# Fitting an antibody to the surface of ThiS

The surface we are looking at is a short helix, the loop that follows it, and the neighboring strands. It belongs to ThiS, a thiamine biosynthesis protein from Actinomycetota, and our binder is an antibody Fv.

Here is the target: MEVTVNGASRTLPPATTLADLVSSITEMSRGIAVAVNGAVVPRPGWPDTTLRPGDQVEVLTAAQGG

And here is the starting design: VH: EVQLVQSGAEVKKPGASVKVSCKASGYTFTDYNIHWVRQAPGQGLEWIGGIAPLDGEPFYRRKFQGRVTMTADTSTSTVYMELSSLRSEDTAVYYCARSKLVSTLGFDYWGQGTLVTVSS VL: DVQVTQSPSSLSASVGDRVTITCRSSQSLSLDSLFIHPSWYLHKPGKAPQLLIYEASNRASGVPDRFSGSGSGTDFTLTISSLQPEDFATYYCQQRYKRTHTFGQGTKVEIK

Predicted complex (target, then binder):
């Protein structure tokens, strides 16, 4: 399936979770903010968030105050 | 121009510790991770671990867990790697290299290398 | 940890030859949970490694177009379309799984 990660198209296996995706693009364990289709997903929800074809994912370093 | 400049060669005895520095310039230090990779004589490249200077969080290959400490000093744009309980098989050239924080891009800039020799 | 195996371990070639080096991950974990595209490096004695290819197929800045990367799944290749004298070196692929990076054992490309 295809998704967009930080503006770049990526092909992912079926049933890829947001947790899997994030671990594949950064070594950081904290200070990461993630949104799927414009909605922020808190870290506890990453393992239970399954990506779908066409999802737009943004993975950013969290600003101070986060 | 991006530069990673490492401290000079070290000669150590077994059981000692070594601390190698990597000073970054020419880019925003906290936008990139710093990794450490070594090459022992006649061997390939071996990734040791890295650190995210933005939050000071290191991440280590399991083999080195408990013997390696990586720290970052944002005021001097310098990363340090300390390896303890040295053995002769730790003799190697140690490189620092950078990668983007959030990216699958490779290690695009490398330090010049630091020879660490462990001998009695 | 994921193991990464390059093939061949060494080869002899002449200037102008086409050279192909393969990189394969051994899997102790399901590939369906991991999305990895390797990087390729050139390493000469006494010098730092040089990034050639990232994300399987993208050339790094300043890398000649005779270097190309391809592949999918667990099998990836680096191709040098016409070997030049400066290309005699050891080549490494690098894969990432979660927060861990692993280099292949290297492929030494020698003249003749």
């Amino acid at each position: 399936m295809e998704v967009t990660v930080n503006g770049a198209s990526r092909t992912l296996p079926p049933a890829t979770t947001l947790a899997d995706l994030v671990s594949s693009i950064t070594e950081m364990s904290r200070g990461i903010a993630v949104a799927v289709n414009g909605a922020v997903v808190p870290r506890p929800g990453w393992p239970d968030t399954t990506l779908r074809p066409g999802d737009q994912v943004e993975v950013l370093t969290a600003a101070q105050g986060g | 121009e991006v530069q990673l400049v490492q401290s000079g060669a070290e000669v150590k005895k077994p059981g000692a510790s070594v601390k190698v520095s990597c000073k970054a310039s020419g880019y925003t230090f906290t936008d990139y991770n710093i990794h450490w990779v070594r090459q022992a004589p006649g061997q390939g490249l071996e990734w040791i671990g890295g650190i995210a200077p933005l939050d000071g969080e290191p991440f280590y290959r399991r083999k080195f867990q408990g013997r390696v400490t990586m720290t970052a000093d944002t005021s001097t744009s310098t990363v340090y790697m300390e390896l303890s309980s040295l053995r002769s098989e730790d003799t190697a050239v140690y490189y620092c290299a950078r990668s983007k924080l959030v990216s699958t891009l490779g290690f695009d800039y490398w330090g010049q290398g630091t020879l660490v020799t462990v001998s009695s | 940890d994921v193991q990464v195996t390059q093939s061949p371990s060494s080869l002899s070639a002449s200037v102008g030859d086409r050279v192909t080096i393969t990189c394969r991950s051994s899997q102790s974990l399901s590939l369906d949970s991991l999305f990895i595209h390797p990087s390729w490096y050139l390493h000469k004695p006494g010098k730092a490694p040089q990034l050639l290819i990232y994300e399987a197929s993208n050339r790094a800045s300043g890398v000649p177009d005779r270097f190309s990367g391809s592949g999918s799944g667990t099998d990836f290749t680096l191709t040098i379309s016409s070997l030049q004298p400066e290309d005699f070196a050891t080549y490494y692929c690098q894969q990432r799984y979660k927060r861990t990076h692993t280099f292949g054992q290297g492929t030494k490309v020698e003249i003749k």

All the structures and binding effects we discuss come from computation, not from experiment. Binder residues are marked HC or LC for the heavy or light chain, and are numbered sequentially along each chain. Every round makes its swaps in the working design, the best one so far.

## Around the antibody's binding loops

We begin with HC p.Asp55Gln + HC p.Thr104Asp + LC p.Phe35Ile, which is predicted to be neutral. An acid leaves the second heavy loop, another enters the third, and the first light loop loses an aromatic ring. Neither version has a reliable placement on ThiS, so we have no contacts to interpret. The starting design stays.

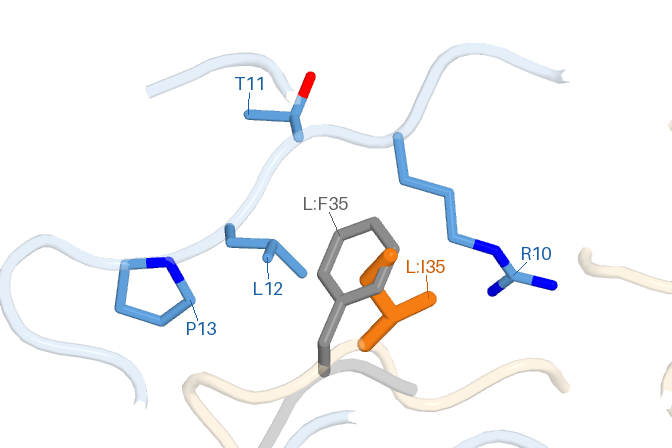
LC p.Phe35Ile is shown with the old side chain in gray, the new one in orange, and target Arg10 through Pro13 in blue. Dashes in these pictures mark polar contacts in a single prediction; the text counts only contacts that most of the models share.

Round two, HC p.Glu57Asp + HC p.Phe59Leu + LC p.Arg96Lys, leaves predicted affinity about where it was. Each side chain shrinks while keeping its charge or hydrophobic character. The binding mode remains uncertain, and nothing carries forward.

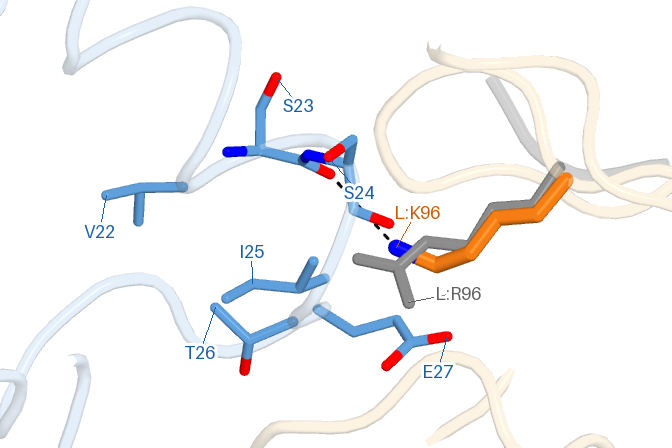
LC p.Arg96Lys appears with target Val22 through Glu27.

Next, HC p.Glu57Asp + LC p.Ser33Asn + LC p.Arg99Tyr is also predicted to be neutral. The third light loop trades a positive charge for an aromatic ring, yet the antibody's position is still unresolved, and we set these swaps aside.

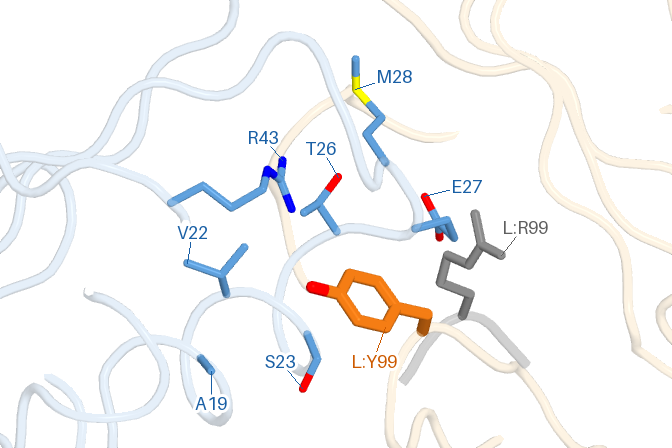
LC p.Arg99Tyr is drawn with target residues including Ser23, Thr26 and Glu27.

With HC p.Thr104Gln + LC p.Arg96Thr + LC p.His101Arg, predicted affinity decreases. The light swaps effectively move an arginine along the third loop. Without a trustworthy structure, contacts cannot explain the loss, and we keep the starting design.

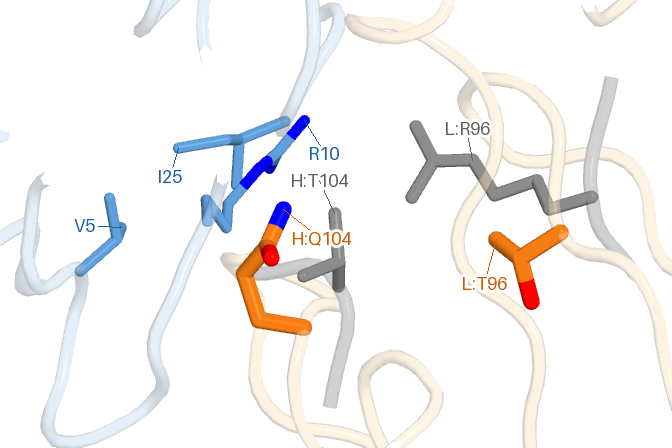
LC p.Arg96Thr + HC p.Thr104Gln is shown with target Val5, Arg10 and Ile25, the old binder superimposed on the new pose.

## The target helix and the loop beyond it

Round five, HC p.Thr30Asp + HC p.Leu101Ala, is computed to be favorable, and a definite binding mode emerges. In the third heavy loop, the backbone of HC Ala101 hydrogen-bonds to target Thr26. HC Asp30, in the first, has no consistent partner. Perhaps removing leucine's bulk lets the backbone approach, although we cannot separate the two swaps. Both enter the working design.

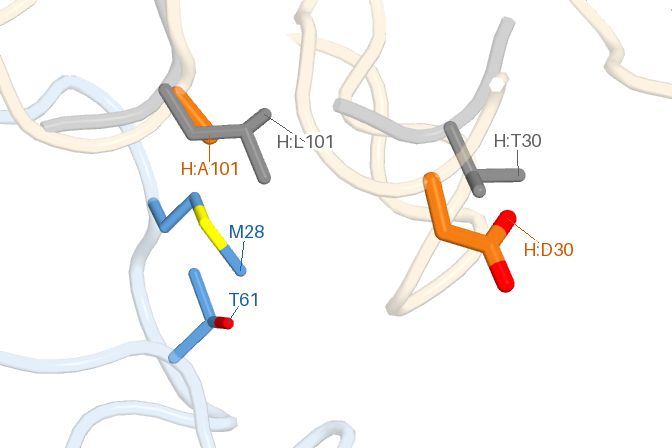
HC p.Leu101Ala + HC p.Thr30Asp appears with target Met28 and Thr61.

Now HC p.His35Tyr + HC p.Ser99Gly + LC p.Leu34Phe is predicted to be neutral. HC Tyr35 hydrogen-bonds to target Glu27, which histidine only grazed, while HC Gly99 loses serine's faint contact there. LC Leu34 covered target Thr16, Asp20 and Ser24, but phenylalanine keeps only Asp20. Gains and losses may cancel, and none of the swaps is kept.

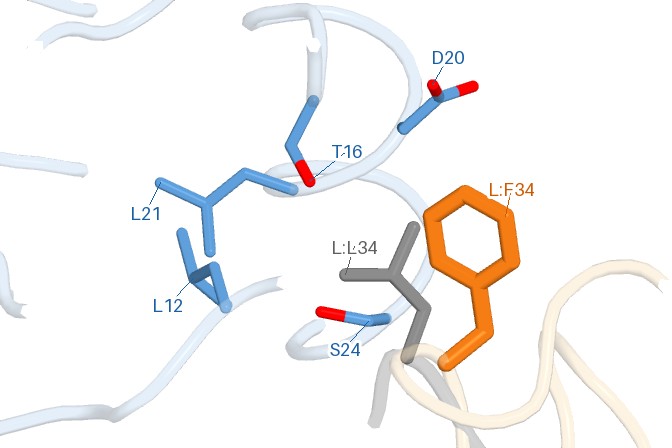
LC p.Leu34Phe is drawn with target residues including Thr16, Asp20 and Ser24.

Predicted affinity hardly moves with HC p.Glu57Gln + LC p.Leu31His. HC Glu57's hydrogen bond to target Ser29 gives way to glutamine resting against target Arg30, and LC position 31 loses a marginal contact with target Asp20. Neither old interaction seems essential here. The working design is unchanged.

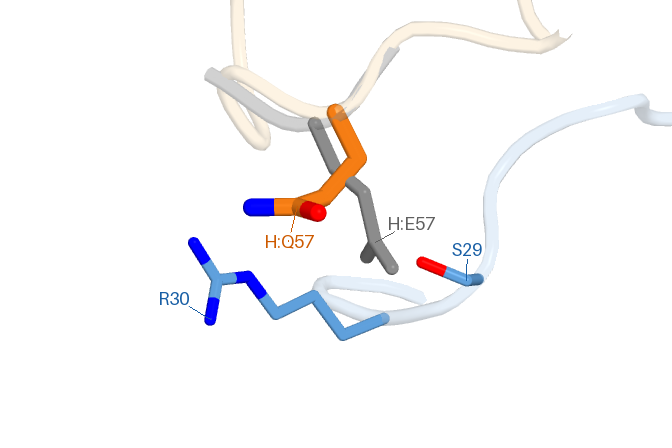
HC p.Glu57Gln is shown beside target Ser29 and Arg30.

Round eight, HC p.Leu54Phe + HC p.Val102Tyr, is predicted to be deleterious. HC Val102 sat against target Ile25 and Val59, a natural hydrophobic match. Tyrosine instead lies along the target's loop and toward Thr61 and Ala63. HC Phe54 keeps target Met28 but exchanges Thr61 and Ala63 for Ala62. Backbone hydrogen bonds from HC Asp55 and HC Ala101 disappear, suggesting that the added bulk displaces the loops. We drop both swaps.

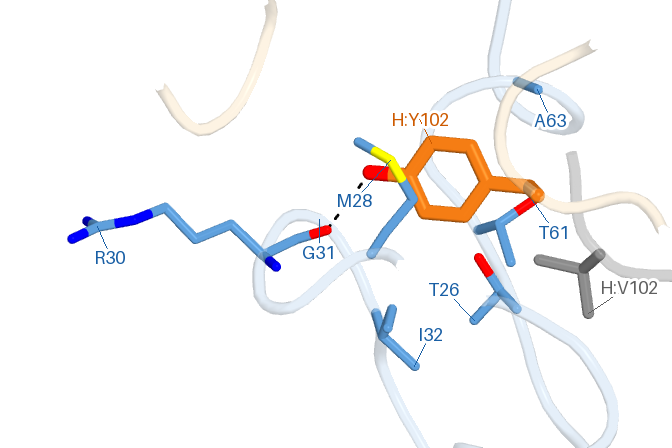
HC p.Val102Tyr appears with target residues including Thr26, Met28, Arg30 and Thr61.

## Around target Glu27 through Arg30

With HC p.Asp31Asn + HC p.Asn33Ile + HC p.Ser99Arg, predicted affinity increases greatly. Where serine only brushed target Glu27, HC Arg99 forms a salt bridge. HC Ile33 replaces asparagine's hydrogen bond to that glutamate with nonpolar contact, and HC Asn31 just reaches target Thr61.

Elsewhere, HC His35 gains a hydrogen bond to target Glu27, and HC Asp55 gains one to target Ser29 plus a salt bridge with Arg30, although some packing on target Ile25 is lost. Matching both charges of this loop plausibly explains the gain. All three swaps carry forward.

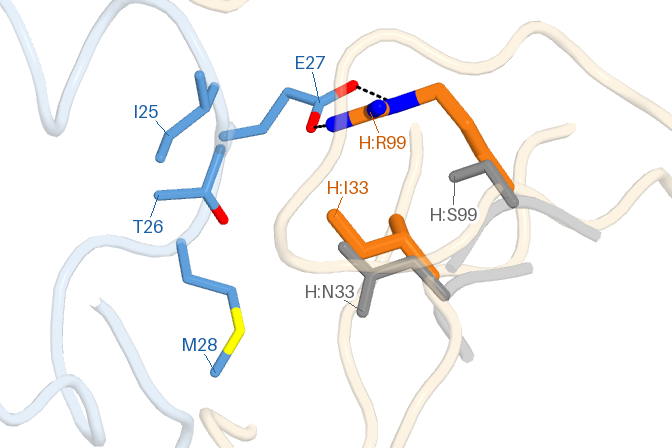
HC p.Asn33Ile + HC p.Ser99Arg is shown with target Ile25 through Met28.

Round ten, HC p.Leu54Asn + HC p.Glu57Leu + HC p.Ser103Met, is computed to be unfavorable. HC Asn54 keeps target Met28 but loses Thr61. HC Leu57 leans on target Arg30 in place of bonding to Ser29, and HC Met103 loses serine's backbone pairing with target Ile25. The third heavy loop finds new contacts, but the HC Asp55 salt bridge and HC His35 hydrogen bond vanish. That appears a poor trade, and the set is discarded.

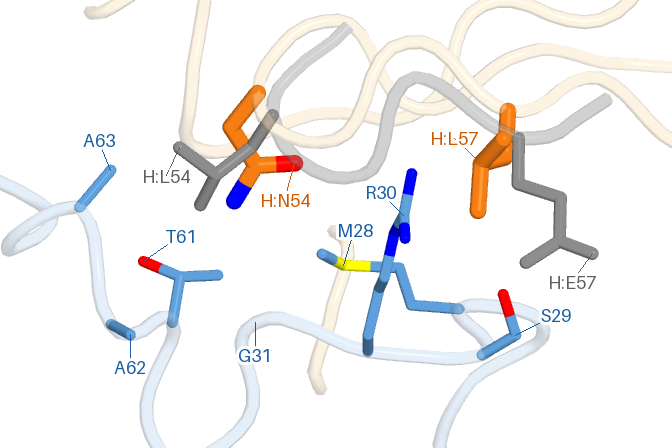
HC p.Leu54Asn + HC p.Glu57Leu is drawn with target Met28 through Gly31 and Thr61 through Ala63.

For HC p.Glu57Asp + HC p.Ala101Gly + LC p.Arg99Tyr, predicted affinity decreases sharply. The shorter HC Asp57 no longer hydrogen-bonds to target Ser29, while HC Gly101 and LC Tyr99 retain their predecessors' contacts with target Thr26 and Glu27, respectively. LC Arg96 gains a salt bridge to target Glu27, but HC His35 loses its bond there and HC Asp55 loses its bridge to target Arg30. The damage may therefore be largely indirect. We keep none of these.

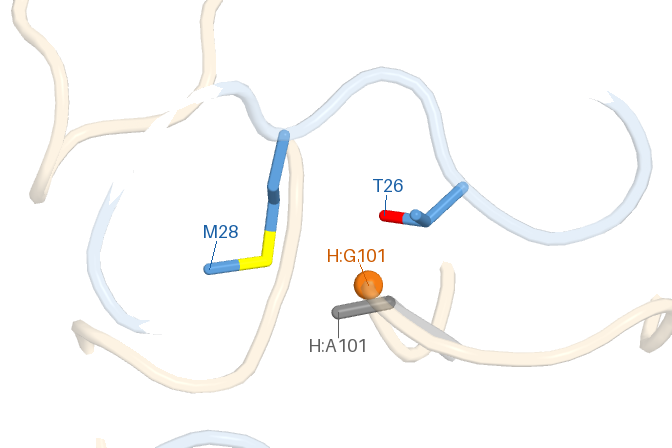
HC p.Ala101Gly appears with target Thr26 and Met28.

## The second heavy loop and the first light loop

Round twelve, HC p.Ala52Phe + LC p.Phe35His, is predicted to be strongly deleterious. Locally, both add contacts: HC Phe52 extends from target Met28 to Thr61, and LC His35 hydrogen-bonds to target Ser23, where phenylalanine had no lasting partner. But HC Leu54 loses target Met28, and HC Asp55 loses its hydrogen bonding to target Ser29. Possibly the new ring at HC position 52 crowds its neighbors. The working design stands.

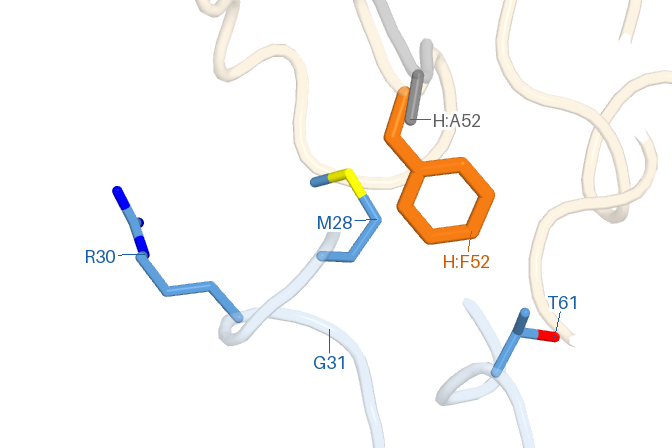
HC p.Ala52Phe is shown with target Met28, Arg30, Gly31 and Thr61.

The combination HC p.Phe59Met + HC p.Thr104Pro + LC p.Pro38Leu is predicted to be beneficial. HC Met59 lies against target Glu27 as phenylalanine did. HC Pro104 gives up threonine's glancing contacts with target Arg10 and Ile25, and LC position 38 has no regular target contact before or after.

The gains arise elsewhere: HC Asn31 hydrogen-bonds to target Thr61, HC Ala101 meets target Met28, and LC Leu34 reaches target Leu12. Because proline restricts the backbone, adding one and removing another may reshape the loops. All three swaps join the working design.

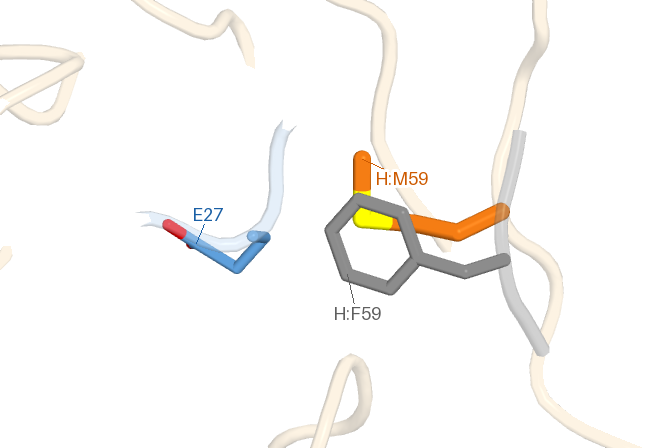
HC p.Phe59Met is drawn beside target Glu27.

Round fourteen, HC p.Leu54Ile + HC p.Ala101Gly + LC p.Leu34Ile, is predicted to be neutral. HC Ile54 trades target Thr61 for Gly31, HC Gly101 loses target Met28, and LC Ile34 loses target Leu12 and Pro13. The backbone bonds to target Thr26 and Arg10 survive, which may explain the tolerance. Glycine alone thus seems an unlikely explanation for round eleven. These swaps are not retained.

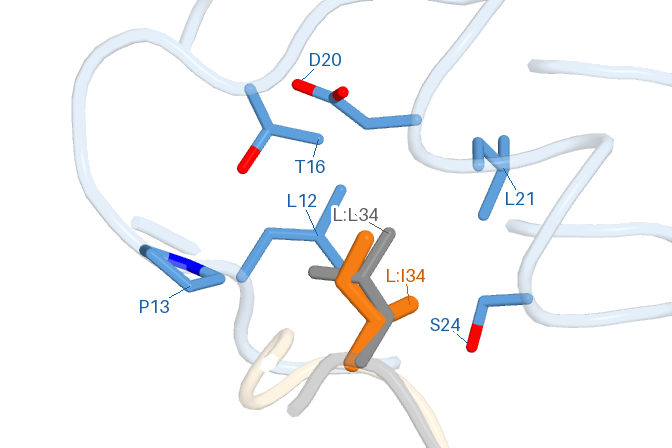
LC p.Leu34Ile appears with target residues including Leu12, Pro13 and Leu21.

## The helix face and target Glu27

With HC p.Arg99Gly + LC p.Phe35Met + LC p.Arg96Asn, predicted affinity decreases steeply. HC Gly99 cannot form the salt bridge to target Glu27. LC Phe35 by now covers target Arg10, Leu21, Ser24 and Ile25, whereas methionine keeps only Ile25. The shorter LC Asn96 loses arginine's hydrogen bonds to the target backbone at Ser23, Ser24 and Thr26. HC Ile33 and HC His35 also lose contacts. No single swap can take the blame, and all are dropped.

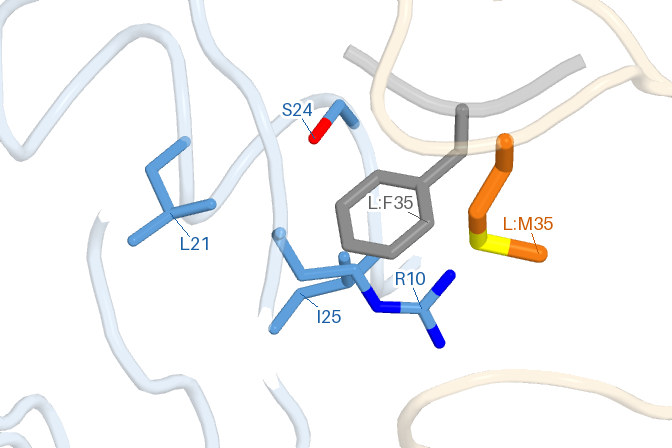
LC p.Phe35Met is shown with target Arg10, Leu21, Ser24 and Ile25.

The pair HC p.Met59His + LC p.Phe35Val is computed to be highly unfavorable. HC His59 loses methionine's contact with target Glu27. Of phenylalanine's broad footprint, LC Val35 retains only target Ser24, without the backbone hydrogen bond. Valine is probably too small to span this surface, though either loss could matter. Neither swap stays.

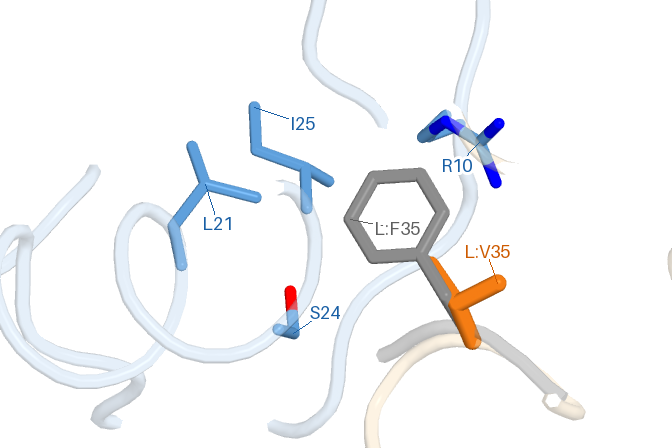
LC p.Phe35Val is drawn with target Arg10, Leu21, Ser24 and Ile25.

Round seventeen, HC p.Ile33Asn + HC p.Arg99Ser, is predicted to be deleterious. Restoring these starting residues reduces isoleucine's packing against target Glu27 and Met28, and arginine's salt bridge to Glu27, to faint contacts. LC Leu34 also loses target Leu12. This supports a joint contribution from the pair in round nine, without separating them. We keep HC Ile33 and HC Arg99.

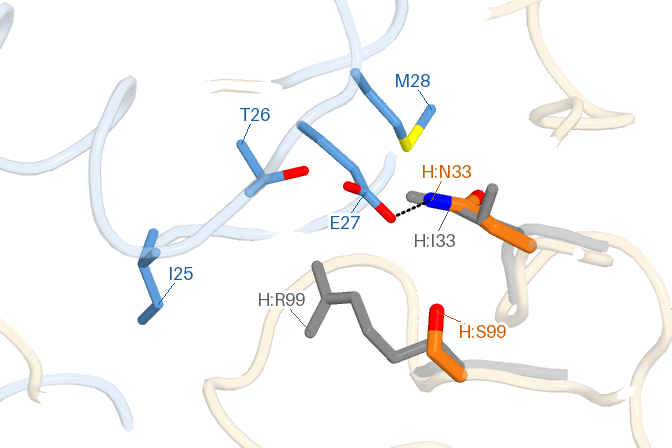
HC p.Ile33Asn + HC p.Arg99Ser appears with target Ile25 through Met28.

## The whole interface

The best design overall comes from round thirteen and carries HC p.Thr30Asp + HC p.Asp31Asn + HC p.Asn33Ile + HC p.Phe59Met + HC p.Ser99Arg + HC p.Leu101Ala + HC p.Thr104Pro + LC p.Pro38Leu. Its predicted affinity is far above the starting design's, and its interface is modelled with confidence.

Here is its sequence: VH: EVQLVQSGAEVKKPGASVKVSCKASGYTFDNYIIHWVRQAPGQGLEWIGGIAPLDGEPMYRRKFQGRVTMTADTSTSTVYMELSSLRSEDTAVYYCARRKAVSPLGFDYWGQGTLVTVSS VL: DVQVTQSPSSLSASVGDRVTITCRSSQSLSLDSLFIHLSWYLHKPGKAPQLLIYEASNRASGVPDRFSGSGSGTDFTLTISSLQPEDFATYYCQQRYKRTHTFGQGTKVEIK

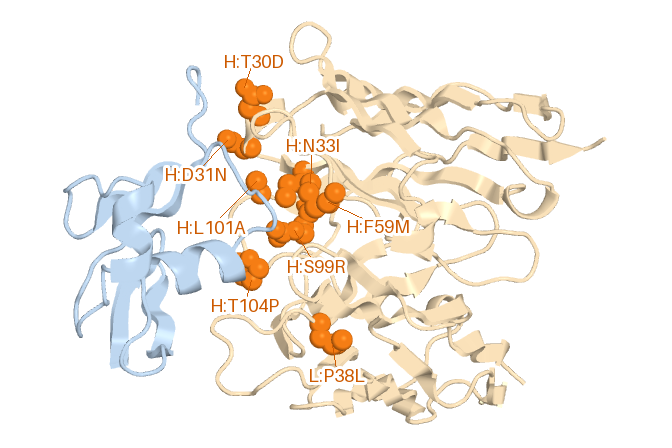
The final complex shows the target in pale blue, the binder in pale orange, and side chains that differ from the start as orange spheres.

So what does ThiS want from a binder? The predictions favor surrounding target Glu27 with a positive charge at HC Arg99, hydrogen-bonding histidines at HC 35 and LC 101, and nonpolar side chains at HC Ile33 and HC Met59. Next door, they favor an acid, HC Asp55, facing target Ser29 and Arg30.

Along the helix, they favor hydrophobic cover from LC Leu34 and the aromatic LC Phe35, with the long LC Arg96 reaching the target backbone. The third heavy loop does best with compact residues: HC Ala101 and HC Ser103 bond through their backbones, while HC Val102 meets target Ile25 and Val59.

The predictions argue against large rings at HC 52, 54 and 102, against smaller replacements for LC Phe35, and against shortening HC Arg99 or LC Arg96, although each warning rests on swaps made in combination. Above all, they favor preserving the polar network on target Glu27 through Arg30 over adding new contacts at its expense.